# An antibody Fv against an AsnC family regulator

Our target is an AsnC family transcriptional regulator from Haematobacter, possibly just one domain of it: MRCIFVQLRCTPGKTYAVADAIYDREVVSELYSTSGEWDLLAKIYIPEEEDTGRWLADNLFDIADIQRSLTTMTFKAF

Our starting antibody Fv is: VH: QVQLQQPGTELVKPGASVKLSCKASGYIYYLDRIHWVKQRPGQGLEWIGHIKLYDGKTNYNEKFKRMATLTVDKSSSTAYMQLSSLTSEDSAVYYCARLDTRGIPRIHYWGQGTSVTVSS VL: EIQMTQTTSSLSASLGDRVTISCRASQDISYRLNWYQQKPDGTVKLLIYYTSLLQSGVPSRFSGSGSGTDYSLTISNLEQEDIATYFCQQSYNGLTTFGGGTKLEIK

Structure prediction before any mutation:
Amino acid sequence: MRCIFVQLRCTPGKTYAVADAIYDREVVSELYSTSGEWDLLAKIYIPEEEDTGRWLADNLFDIADIQRSLTTMTFKAF
Amino acid sequence: QVQLQQPGTELVKPGASVKLSCKASGYIYYLDRIHWVKQRPGQGLEWIGHIKLYDGKTNYNEKFKRMATLTVDKSSSTAYMQLSSLTSEDSAVYYCARLDTRGIPRIHYWGQGTSVTVSS
Amino acid sequence: EIQMTQTTSSLSASLGDRVTISCRASQDISYRLNWYQQKPDGTVKLLIYYTSLLQSGVPSRFSGSGSGTDYSLTISNLEQEDIATYFCQQSYNGLTTFGGGTKLEIK
Repeated sequence: MRCIFVQLRCTPGKTYAVADAIYDREVVSELYSTSGEWDLLAKIYIPEEEDTGRWLADNLFDIADIQRSLTTMTFKAF
Repeated sequence: QVQLQQPGTELVKPGASVKLSCKASGYIYYLDRIHWVKQRPGQGLEWIGHIKLYDGKTNYNEKFKRMATLTVDKSSSTAYMQLSSLTSEDSAVYYCARLDTRGIPRIHYWGQGTSVTVSS
Repeated sequence: EIQMTQTTSSLSASLGDRVTISCRASQDISYRLNWYQQKPDGTVKLLIYYTSLLQSGVPSRFSGSGSGTDYSLTISNLEQEDIATYFCQQSYNGLTTFGGGTKLEIK
């Protein structure tokens, strides 16, 4: 499993609905609402053989009311 | 400690309704869901649906939509399932189950089940 | 609805054996596959989630693998306490279904 972090900007007033939809996808290990320019922070484990961009498009980014995203790849966990 | 409390047995006549309870312990998180699962004697597990504890939003297996109704009482942390127009095919153990949300959400905490017997 | 098929309904094995239980989905479920153990007394326990992640407190002789439509549970070094029925469960897209179960017996 490859660990990545995704920050999401949601349509104003829709953050909790987006969080609910993400949760039902059962793809995130941790999900937080956040302050600042991003509304949600998701910790995601992706199978090693999967392409990250395609996996996110197929499993996360088709959810309504996601306006922007920022994906942070990780290398070593300490 | 997460625990789910269910009554042990219910005896019901054909054509009647029954309302099963599932009392959850611990803090109710916004994303918490209670799942309901049917198991007939000697048979497998059959998913009925789930309900969000915080706001009562439901999601049903189409097979059960016309006979099962899920509700929640947030103040008592109790989920309910009403089964209507019961027949002998509805005699089963009915489990409630709750997600473990530490990590990827998954059904982890199970009640002991309520044995429902429909007999004439 | 996504159908989950466990083609082996019953399996006999000896203590110390390695056994593999298979589960097939009617469509790609993208790793949203969990494994449950049900003891004869009716007690249900989560073993494996997200295809291969071991639930806390579950012995490491249990392992899971698979992708797409084909998934498996492996029990190595079979013990007496492993007598149970094993169910796969898909949780793709907020709707879930269980496989029919595989009953494991010790010879």

The site runs from a target helix carrying Asp20, Tyr23 and Asp24, through a loop at Glu26, into a strand at Ser29. It also takes in Met1, Pro47, Glu49, Glu50, Trp55 and Asn59. At the outset, the heavy chain surrounds Tyr23 and forms salt bridges to the two aspartates, while the light chain covers Glu26 and that second group.

The structures and binding outcomes here are all predictions, with no affinity measurements behind them. Residues are numbered sequentially along each chain, without an antibody numbering scheme. We compare each trial with the parent, the best design so far.

## Trial 1: heavy-chain R33Y+L99A and light-chain Y92F

These mutations are predicted to weaken binding sharply. In the parent, heavy-chain Arg33 and Leu99 both lean on target Tyr23, and Arg33 pairs with Asp24; light-chain Tyr92 has no steady contact. The variant cannot be placed reliably. Losing a charge and some bulk near the acidic helix may be responsible, but we can't separate the mutations. We keep the starting design.

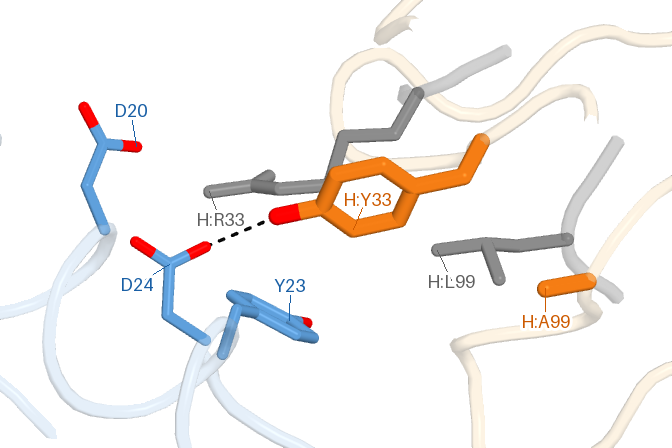
Heavy-chain R33Y+L99A near target Asp20, Tyr23 and Asp24, with old side chains in gray, new ones in orange and target residues in blue. The close-ups each come from a single predicted structure, whose polar contacts are dashed; only those that persist from model to model count as bonds in the text.

## Trial 2: light-chain Y50F

Removing this hydroxyl is predicted to strengthen binding. In CDR-L2, Tyr50 touches only target Met1, whereas Phe50 also reaches Pro47 and Trp55. Those neighbors are largely nonpolar, so a plain aromatic ring probably settles among them more easily. We carry Y50F forward.

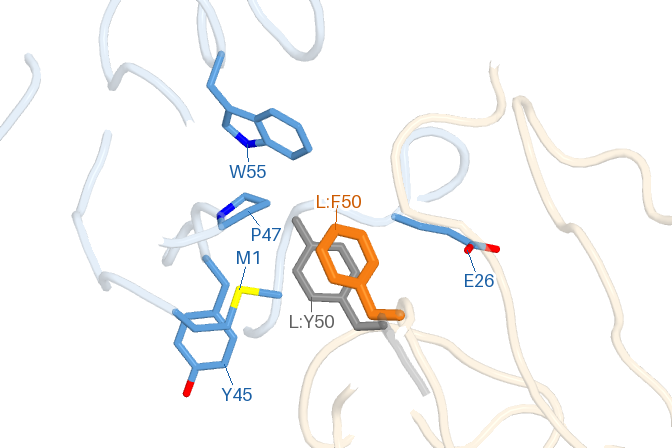
Light-chain Y50F with target Met1, Glu26, Tyr45, Pro47 and Trp55.

## Trial 3: heavy-chain L31F+L99A+R102F

Together, these are predicted to strengthen binding. In CDR-H1, Leu31 lies against target Asp20 and Tyr23, and the larger Phe31 extends that contact to target Ala19 and Leu31. Ala99 only grazes Tyr23, where leucine rested against it, and position 102 has no steady partner before or after. Nearby, heavy-chain Ile104 gains contact with Ser29, and Pro105 with Glu26.

The broader footprint of Phe31 is an attractive explanation, though it isn't tested alone. All three mutations enter the parent, so L99A is tolerable in this company.

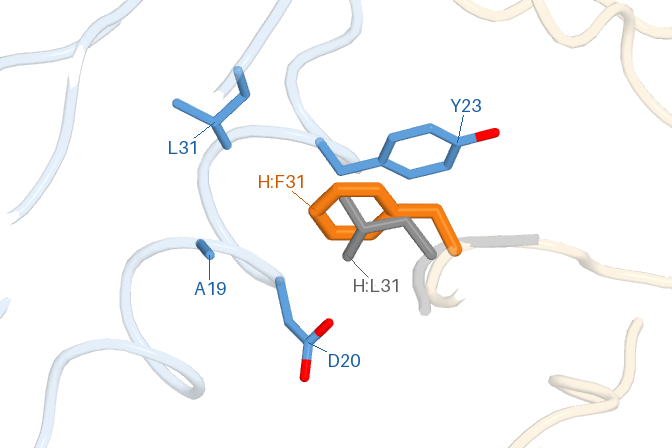
Heavy-chain L31F with target Ala19, Asp20, Tyr23 and Leu31.

## Trial 4: heavy-chain P105H and light-chain S91L

Predicted binding stays about the same. In CDR-H3, Pro105 sits against target Tyr23 and Glu26; His105 instead hydrogen-bonds to Glu26 through both backbone and side chain. Light-chain Leu91 touches Glu26 but cannot make serine's hydrogen bond to it.

Elsewhere in the heavy chain, Thr101 gains a backbone hydrogen bond to Tyr23, and Phe102 reaches target Glu30 and Leu31. But Arg33 loses Tyr23 and Asp24, and Ile104 loses Ser29. Gains and losses seem to cancel, and the parent stays.

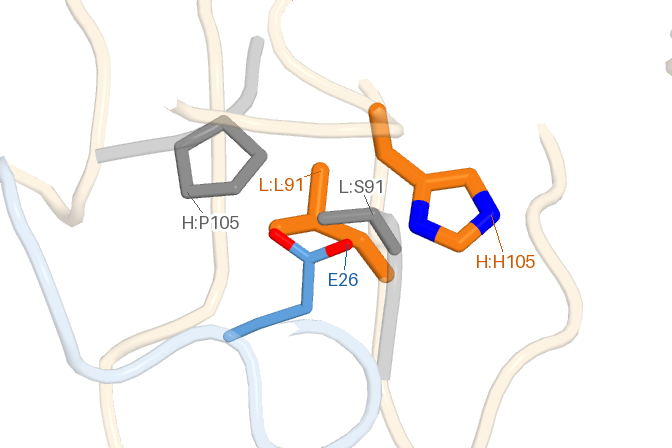
Heavy-chain P105H and light-chain S91L at target Glu26, with the old binder laid onto the new pose.

## Trial 5: heavy-chain P105H

On its own, this mutation also leaves predicted binding essentially unchanged. Histidine supplies the backbone NH that proline lacks, and again it bonds to target Glu26. Heavy-chain Thr101 gains Tyr23, and Phe102 gains Ser29 and Glu30, while Arg33 and Ile104 suffer the same losses as before. So the trade doesn't require S91L. We keep the parent.

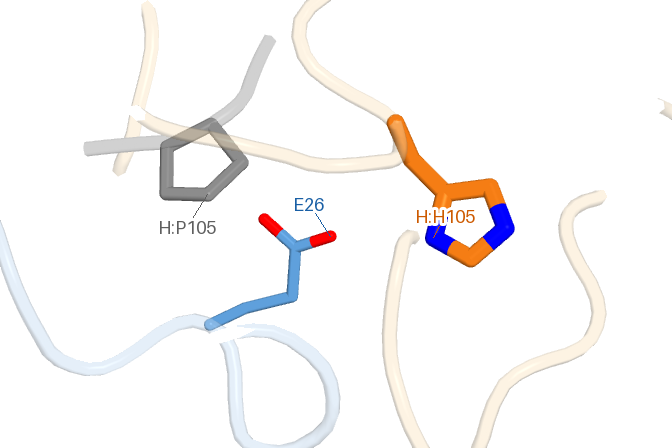
Heavy-chain P105H at target Glu26, with the old binder laid onto the new pose.

## Trial 6: heavy-chain T101Y+I104T and light-chain S91L

Here we see no clear change in predicted binding. Heavy-chain position 101 has no steady contact as either residue. Ile104 lies against target Glu26 and Ser29, while Thr104 merely brushes Ser29 and Glu30. Light-chain Leu91 again replaces a hydrogen bond to Glu26 with simple contact.

Heavy-chain Gly103 and Arg106 now bond to the target backbone at Leu31 and Ser29, and Phe31 reaches Tyr16, perhaps offsetting those losses and Pro105's separation from Glu26. Nothing is carried forward.

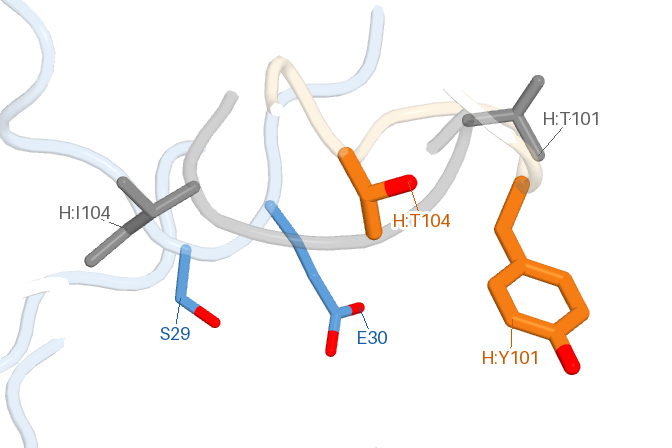
Heavy-chain T101Y+I104T near target Ser29 and Glu30, with the old binder laid onto the new pose.

## Trial 7: heavy-chain I104T and light-chain S91L

This pair is predicted to bind about as well as the parent. Heavy-chain Thr104 rests against target Glu30, giving up isoleucine's Glu26 and Ser29, and Pro105 again leaves Glu26, which light-chain Leu91 and Arg32 touch. The bonds from heavy-chain Gly103 and Arg106 to the target strand reappear, so they don't depend on T101Y. The parent stands.

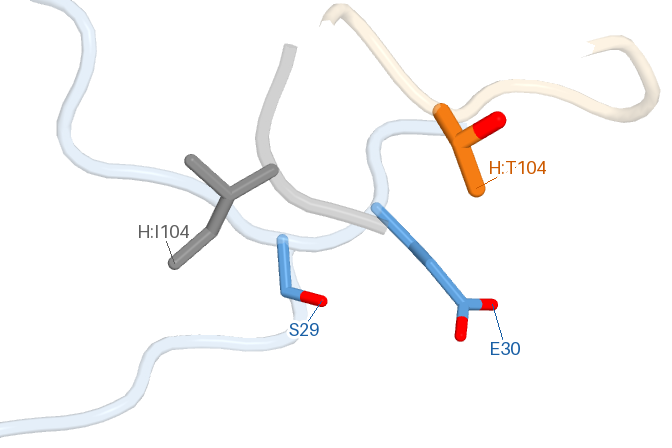
Heavy-chain I104T near target Ser29 and Glu30, with the old binder laid onto the new pose.

## Trial 8: heavy-chain I104T+P105H

This combination is predicted to strengthen binding. Thr104 exchanges isoleucine's nonpolar contacts for a hydrogen-bond network. Its backbone bonds to the backbone of target Tyr23 and to Glu26, and its hydroxyl reaches the Tyr23 backbone and Asp24. His105 bonds to Glu26 as before. Heavy-chain Thr101 gains Tyr23, and Phe102 gains Ser29 and Glu30. The costs are heavy-chain Arg33's contact with Tyr23 and light-chain Ser91's bond to Glu26.

Notice that neither mutation helped in the earlier trials. A reasonable inference is that replacing proline lets the loop shift, bringing threonine to polar partners that isoleucine's side chain cannot satisfy. Both join the parent.

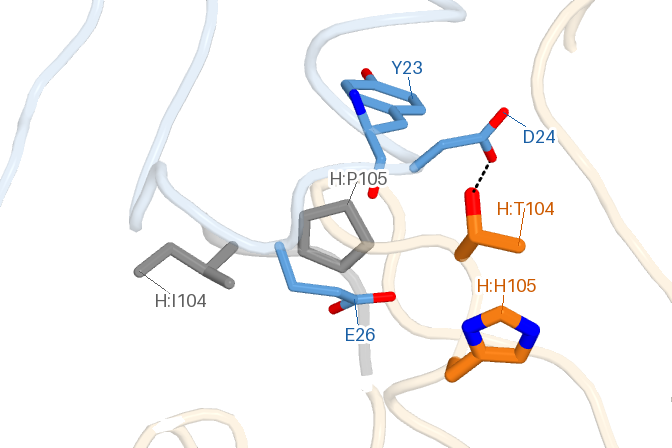
Heavy-chain I104T+P105H with target Tyr23, Asp24 and Glu26, the old binder laid onto the new pose.

## Trial 9: heavy-chain R33P and light-chain F50P+L53F

These are predicted to weaken binding severely. Heavy-chain Arg33, which by now pairs with target Asp20, loses that salt bridge as proline. Light-chain Pro50 abandons Met1, Pro47 and Trp55, while Phe53 simply keeps leucine's contact with Tyr45. Light-chain Tyr31 also loosens from Glu49 and Glu50.

A new salt bridge from heavy-chain Lys52 to Asp24 doesn't make up the difference. Either proline could be costly, since each removes a contact and constrains the backbone. We keep the parent.

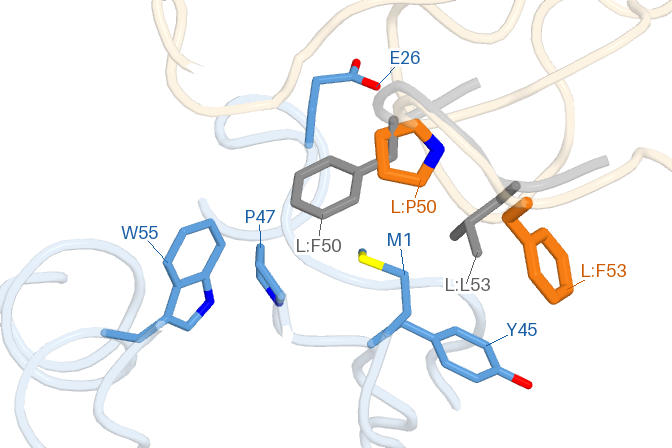
Light-chain F50P+L53F with target Met1, Glu26, Tyr45, Pro47 and Trp55.

## Trial 10: heavy-chain T101Y and light-chain F50V

The pair is predicted to weaken binding. Heavy-chain Tyr101 retains the bond to target Tyr23, which comes from its backbone. Light-chain Val50, however, loses Pro47 and Trp55 and only skims Met1 and Glu26, although Leu53 picks up Met1. The likelier culprit is valine, which seems too short to span the patch. The parent stays.

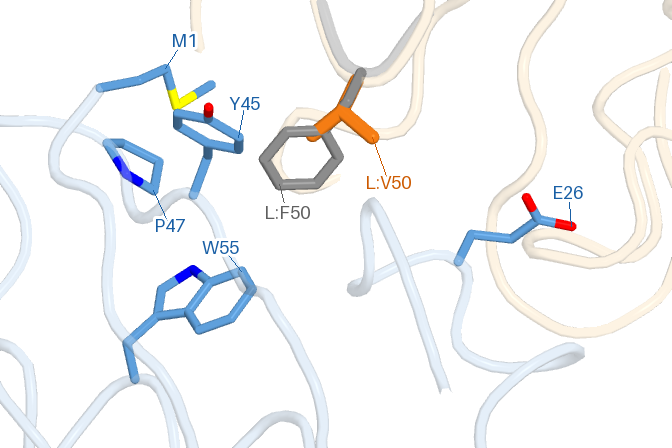
Light-chain F50V with target Met1, Glu26, Tyr45, Pro47 and Trp55.

## Trial 11: light-chain Y31N+Y49L+S91H

Predicted binding weakens greatly. In the parent, Tyr31 of CDR-L1 lies across target Pro47, Glu49, Glu50 and Trp55 and hydrogen-bonds to both glutamates. Framework Tyr49 scarcely reaches Ser29, and Ser91 touches Glu26. No dependable pose emerges for the variant. Asparagine probably can't replace tyrosine's ring and reach, though the other mutations may contribute. We retain the parent.

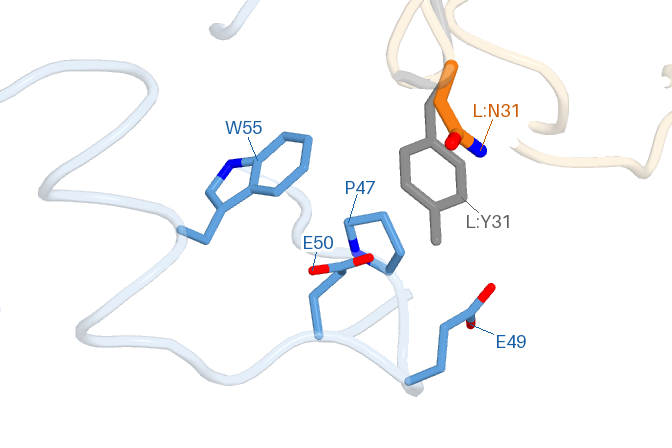
Light-chain Y31N near target Pro47, Glu49, Glu50 and Trp55, with the variant laid onto the earlier design's pose.

## Trial 12: heavy-chain F102L and light-chain R32K+F50L

These conservative mutations are predicted to weaken binding. Heavy-chain Leu102 keeps phenylalanine's contacts with target Ser29, Glu30 and Leu31. Light-chain Lys32 keeps arginine's hydrogen bonds to the Arg25 backbone and Asn59, but loses contact with Glu26. Light-chain Leu50, much like valine, slips off Pro47 and Trp55 and only grazes Met1, Glu26 and Val27.

Extra bonds from heavy-chain Thr104 and Arg106 to the target backbone don't rescue it. The result suggests that position 50 needs a ring as well as hydrophobicity. The parent is unchanged.

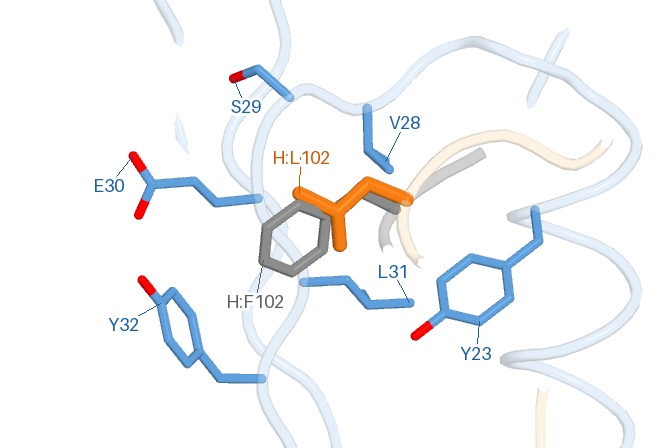
Heavy-chain F102L with target Tyr23, Val28, Ser29, Glu30, Leu31 and Tyr32.

## Trial 13: light-chain R32E

This single mutation is predicted to weaken binding dramatically. Arg32 hydrogen-bonds to the target's Arg25 backbone and Asn59, and lies against Glu26. Glu32 loses those bonds and hardly reaches Arg25, Glu26 or Val27. Glutamate cannot donate the same hydrogen bonds, and its charge is probably unwelcome beside Glu26. Arginine stays.

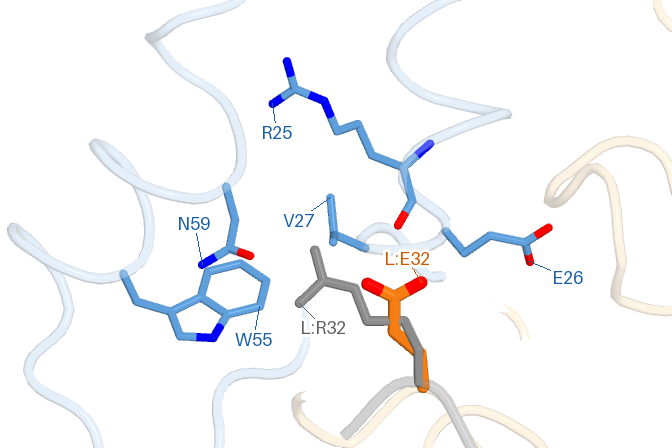
Light-chain R32E with target Arg25, Glu26, Val27, Trp55 and Asn59.

## Trial 14: heavy-chain T104I+R106H and light-chain N93L

The prediction is for much weaker binding. Heavy-chain Ile104 returns to target Ser29, and threonine's network with Tyr23, Asp24 and Glu26 disappears. His106 loses arginine's bond to the Val28 backbone. Light-chain position 93 has no steady contact either way.

Heavy-chain Arg33, Thr101 and Phe102 also lose contacts, while Tyr30 and Phe31 gain some. This fits a polar network holding CDR-H3 in place, though T104I and R106H may share the blame. We keep the parent.

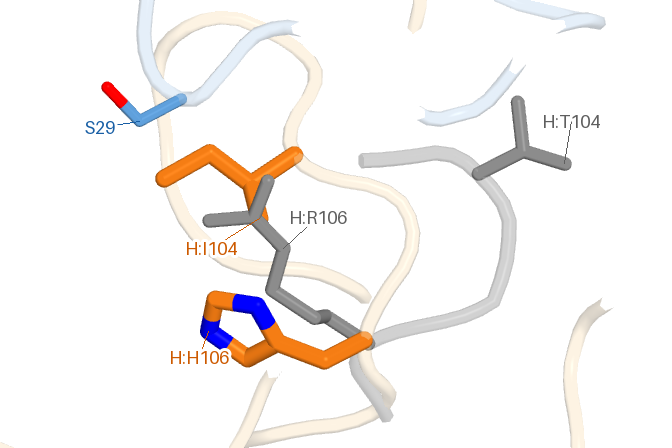
Heavy-chain T104I+R106H near target Ser29, with the old binder laid onto the new pose.

## Trial 15: light-chain Y31Q+Y49E+S91D

This set is predicted to weaken binding steeply, and the variant's position is uncertain. Gln31 removes the ring that covers target Pro47 and Trp55. Meanwhile, Glu49 and Asp91 bring negative charge toward an acidic site, with position 91 adjoining target Glu26 in the parent. Either effect could matter, and the parent stands.

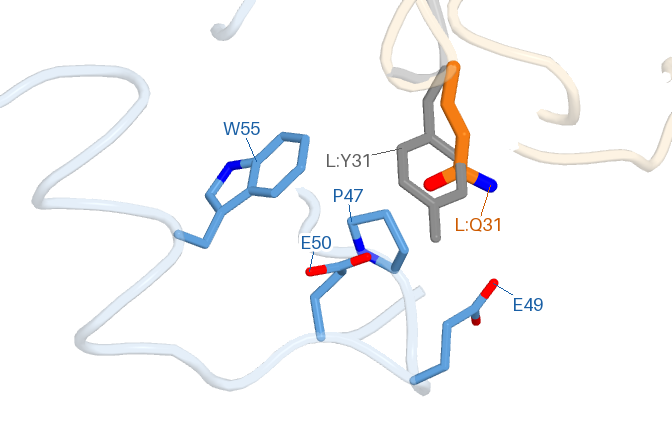
Light-chain Y31Q near target Pro47, Glu49, Glu50 and Trp55, with the variant laid onto the earlier design's pose.

## Trial 16: heavy-chain Y30H

Predicted binding is little changed. Tyr30 and His30 both rest against target Tyr16, so either flat ring appears adequate at this edge of the site. With no gain, we keep tyrosine.

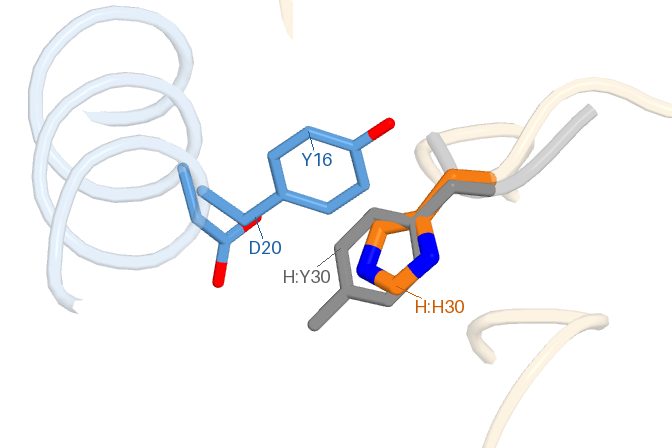
Heavy-chain Y30H with target Tyr16 and Asp20.

## Trial 17: heavy-chain T101S and light-chain Y31K+R32H

These are predicted to weaken binding markedly, and no reliable complex emerges. Serine could in principle keep heavy-chain Thr101's backbone bond to target Tyr23. Suspicion falls more on the light chain: Lys31 suits the charge of Glu49 and Glu50 but lacks tyrosine's ring, and His32 lacks arginine's reach toward Arg25 and Asn59. The parent stays.

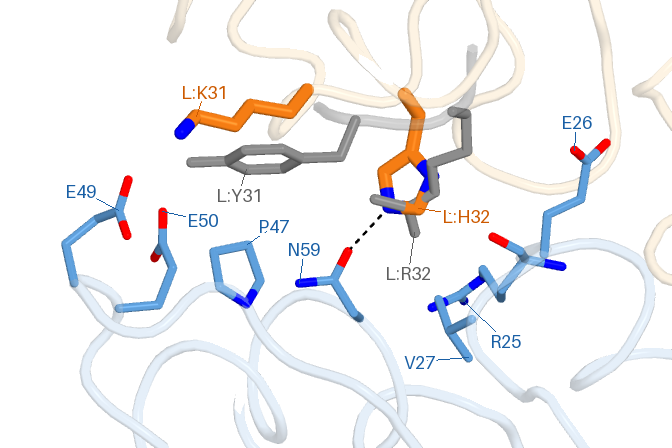
Light-chain Y31K+R32H with target Arg25, Glu26, Val27, Pro47, Glu49, Glu50 and Asn59.

## The final design

The best design comes from trial 8 and carries heavy-chain L31F+L99A+R102F+I104T+P105H and light-chain Y50F. It is predicted to bind far more strongly than the starting Fv, with a confidently modelled interface.

Its sequences are: VH: QVQLQQPGTELVKPGASVKLSCKASGYIYYFDRIHWVKQRPGQGLEWIGHIKLYDGKTNYNEKFKRMATLTVDKSSSTAYMQLSSLTSEDSAVYYCARADTFGTHRIHYWGQGTSVTVSS VL: EIQMTQTTSSLSASLGDRVTISCRASQDISYRLNWYQQKPDGTVKLLIYFTSLLQSGVPSRFSGSGSGTDYSLTISNLEQEDIATYFCQQSYNGLTTFGGGTKLEIK

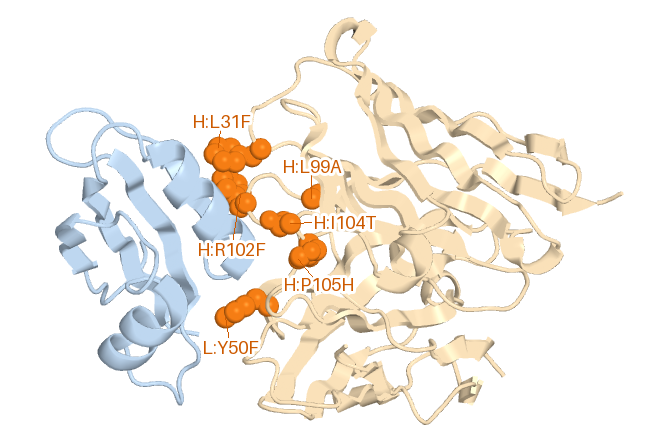
The whole final complex, with the target in pale blue, the binder in pale orange and side chains that differ from the start as orange spheres.

## What this target wants

On the light chain, the predictions favor Phe50 against target Met1, Pro47 and Trp55, and Arg32 donating hydrogen bonds beside Glu26. Both have support from single mutations. They also favor Tyr31, whose ring and hydroxyl serve the patch from Pro47 to Trp55, although it was only ever changed alongside other residues.

On the heavy chain, they favor Thr104 and His105 together, bonding to target Tyr23, Asp24 and Glu26. Less directly, they support Phe31 against the helix, positive Arg33 and Lys52 facing Asp20, and Arg106 reaching the Val28 backbone. Phe102 covers the neighboring strand, and position 30 accepts tyrosine or histidine.

The predictions argue against negative charge near target Glu26, non-aromatic replacements at light-chain 31 or 50, and giving up heavy-chain Arg33 or the Thr104 network. Overall, they favor rings on this target's nonpolar patches, with hydrogen-bond donors and positive charge along its acidic helix and loop.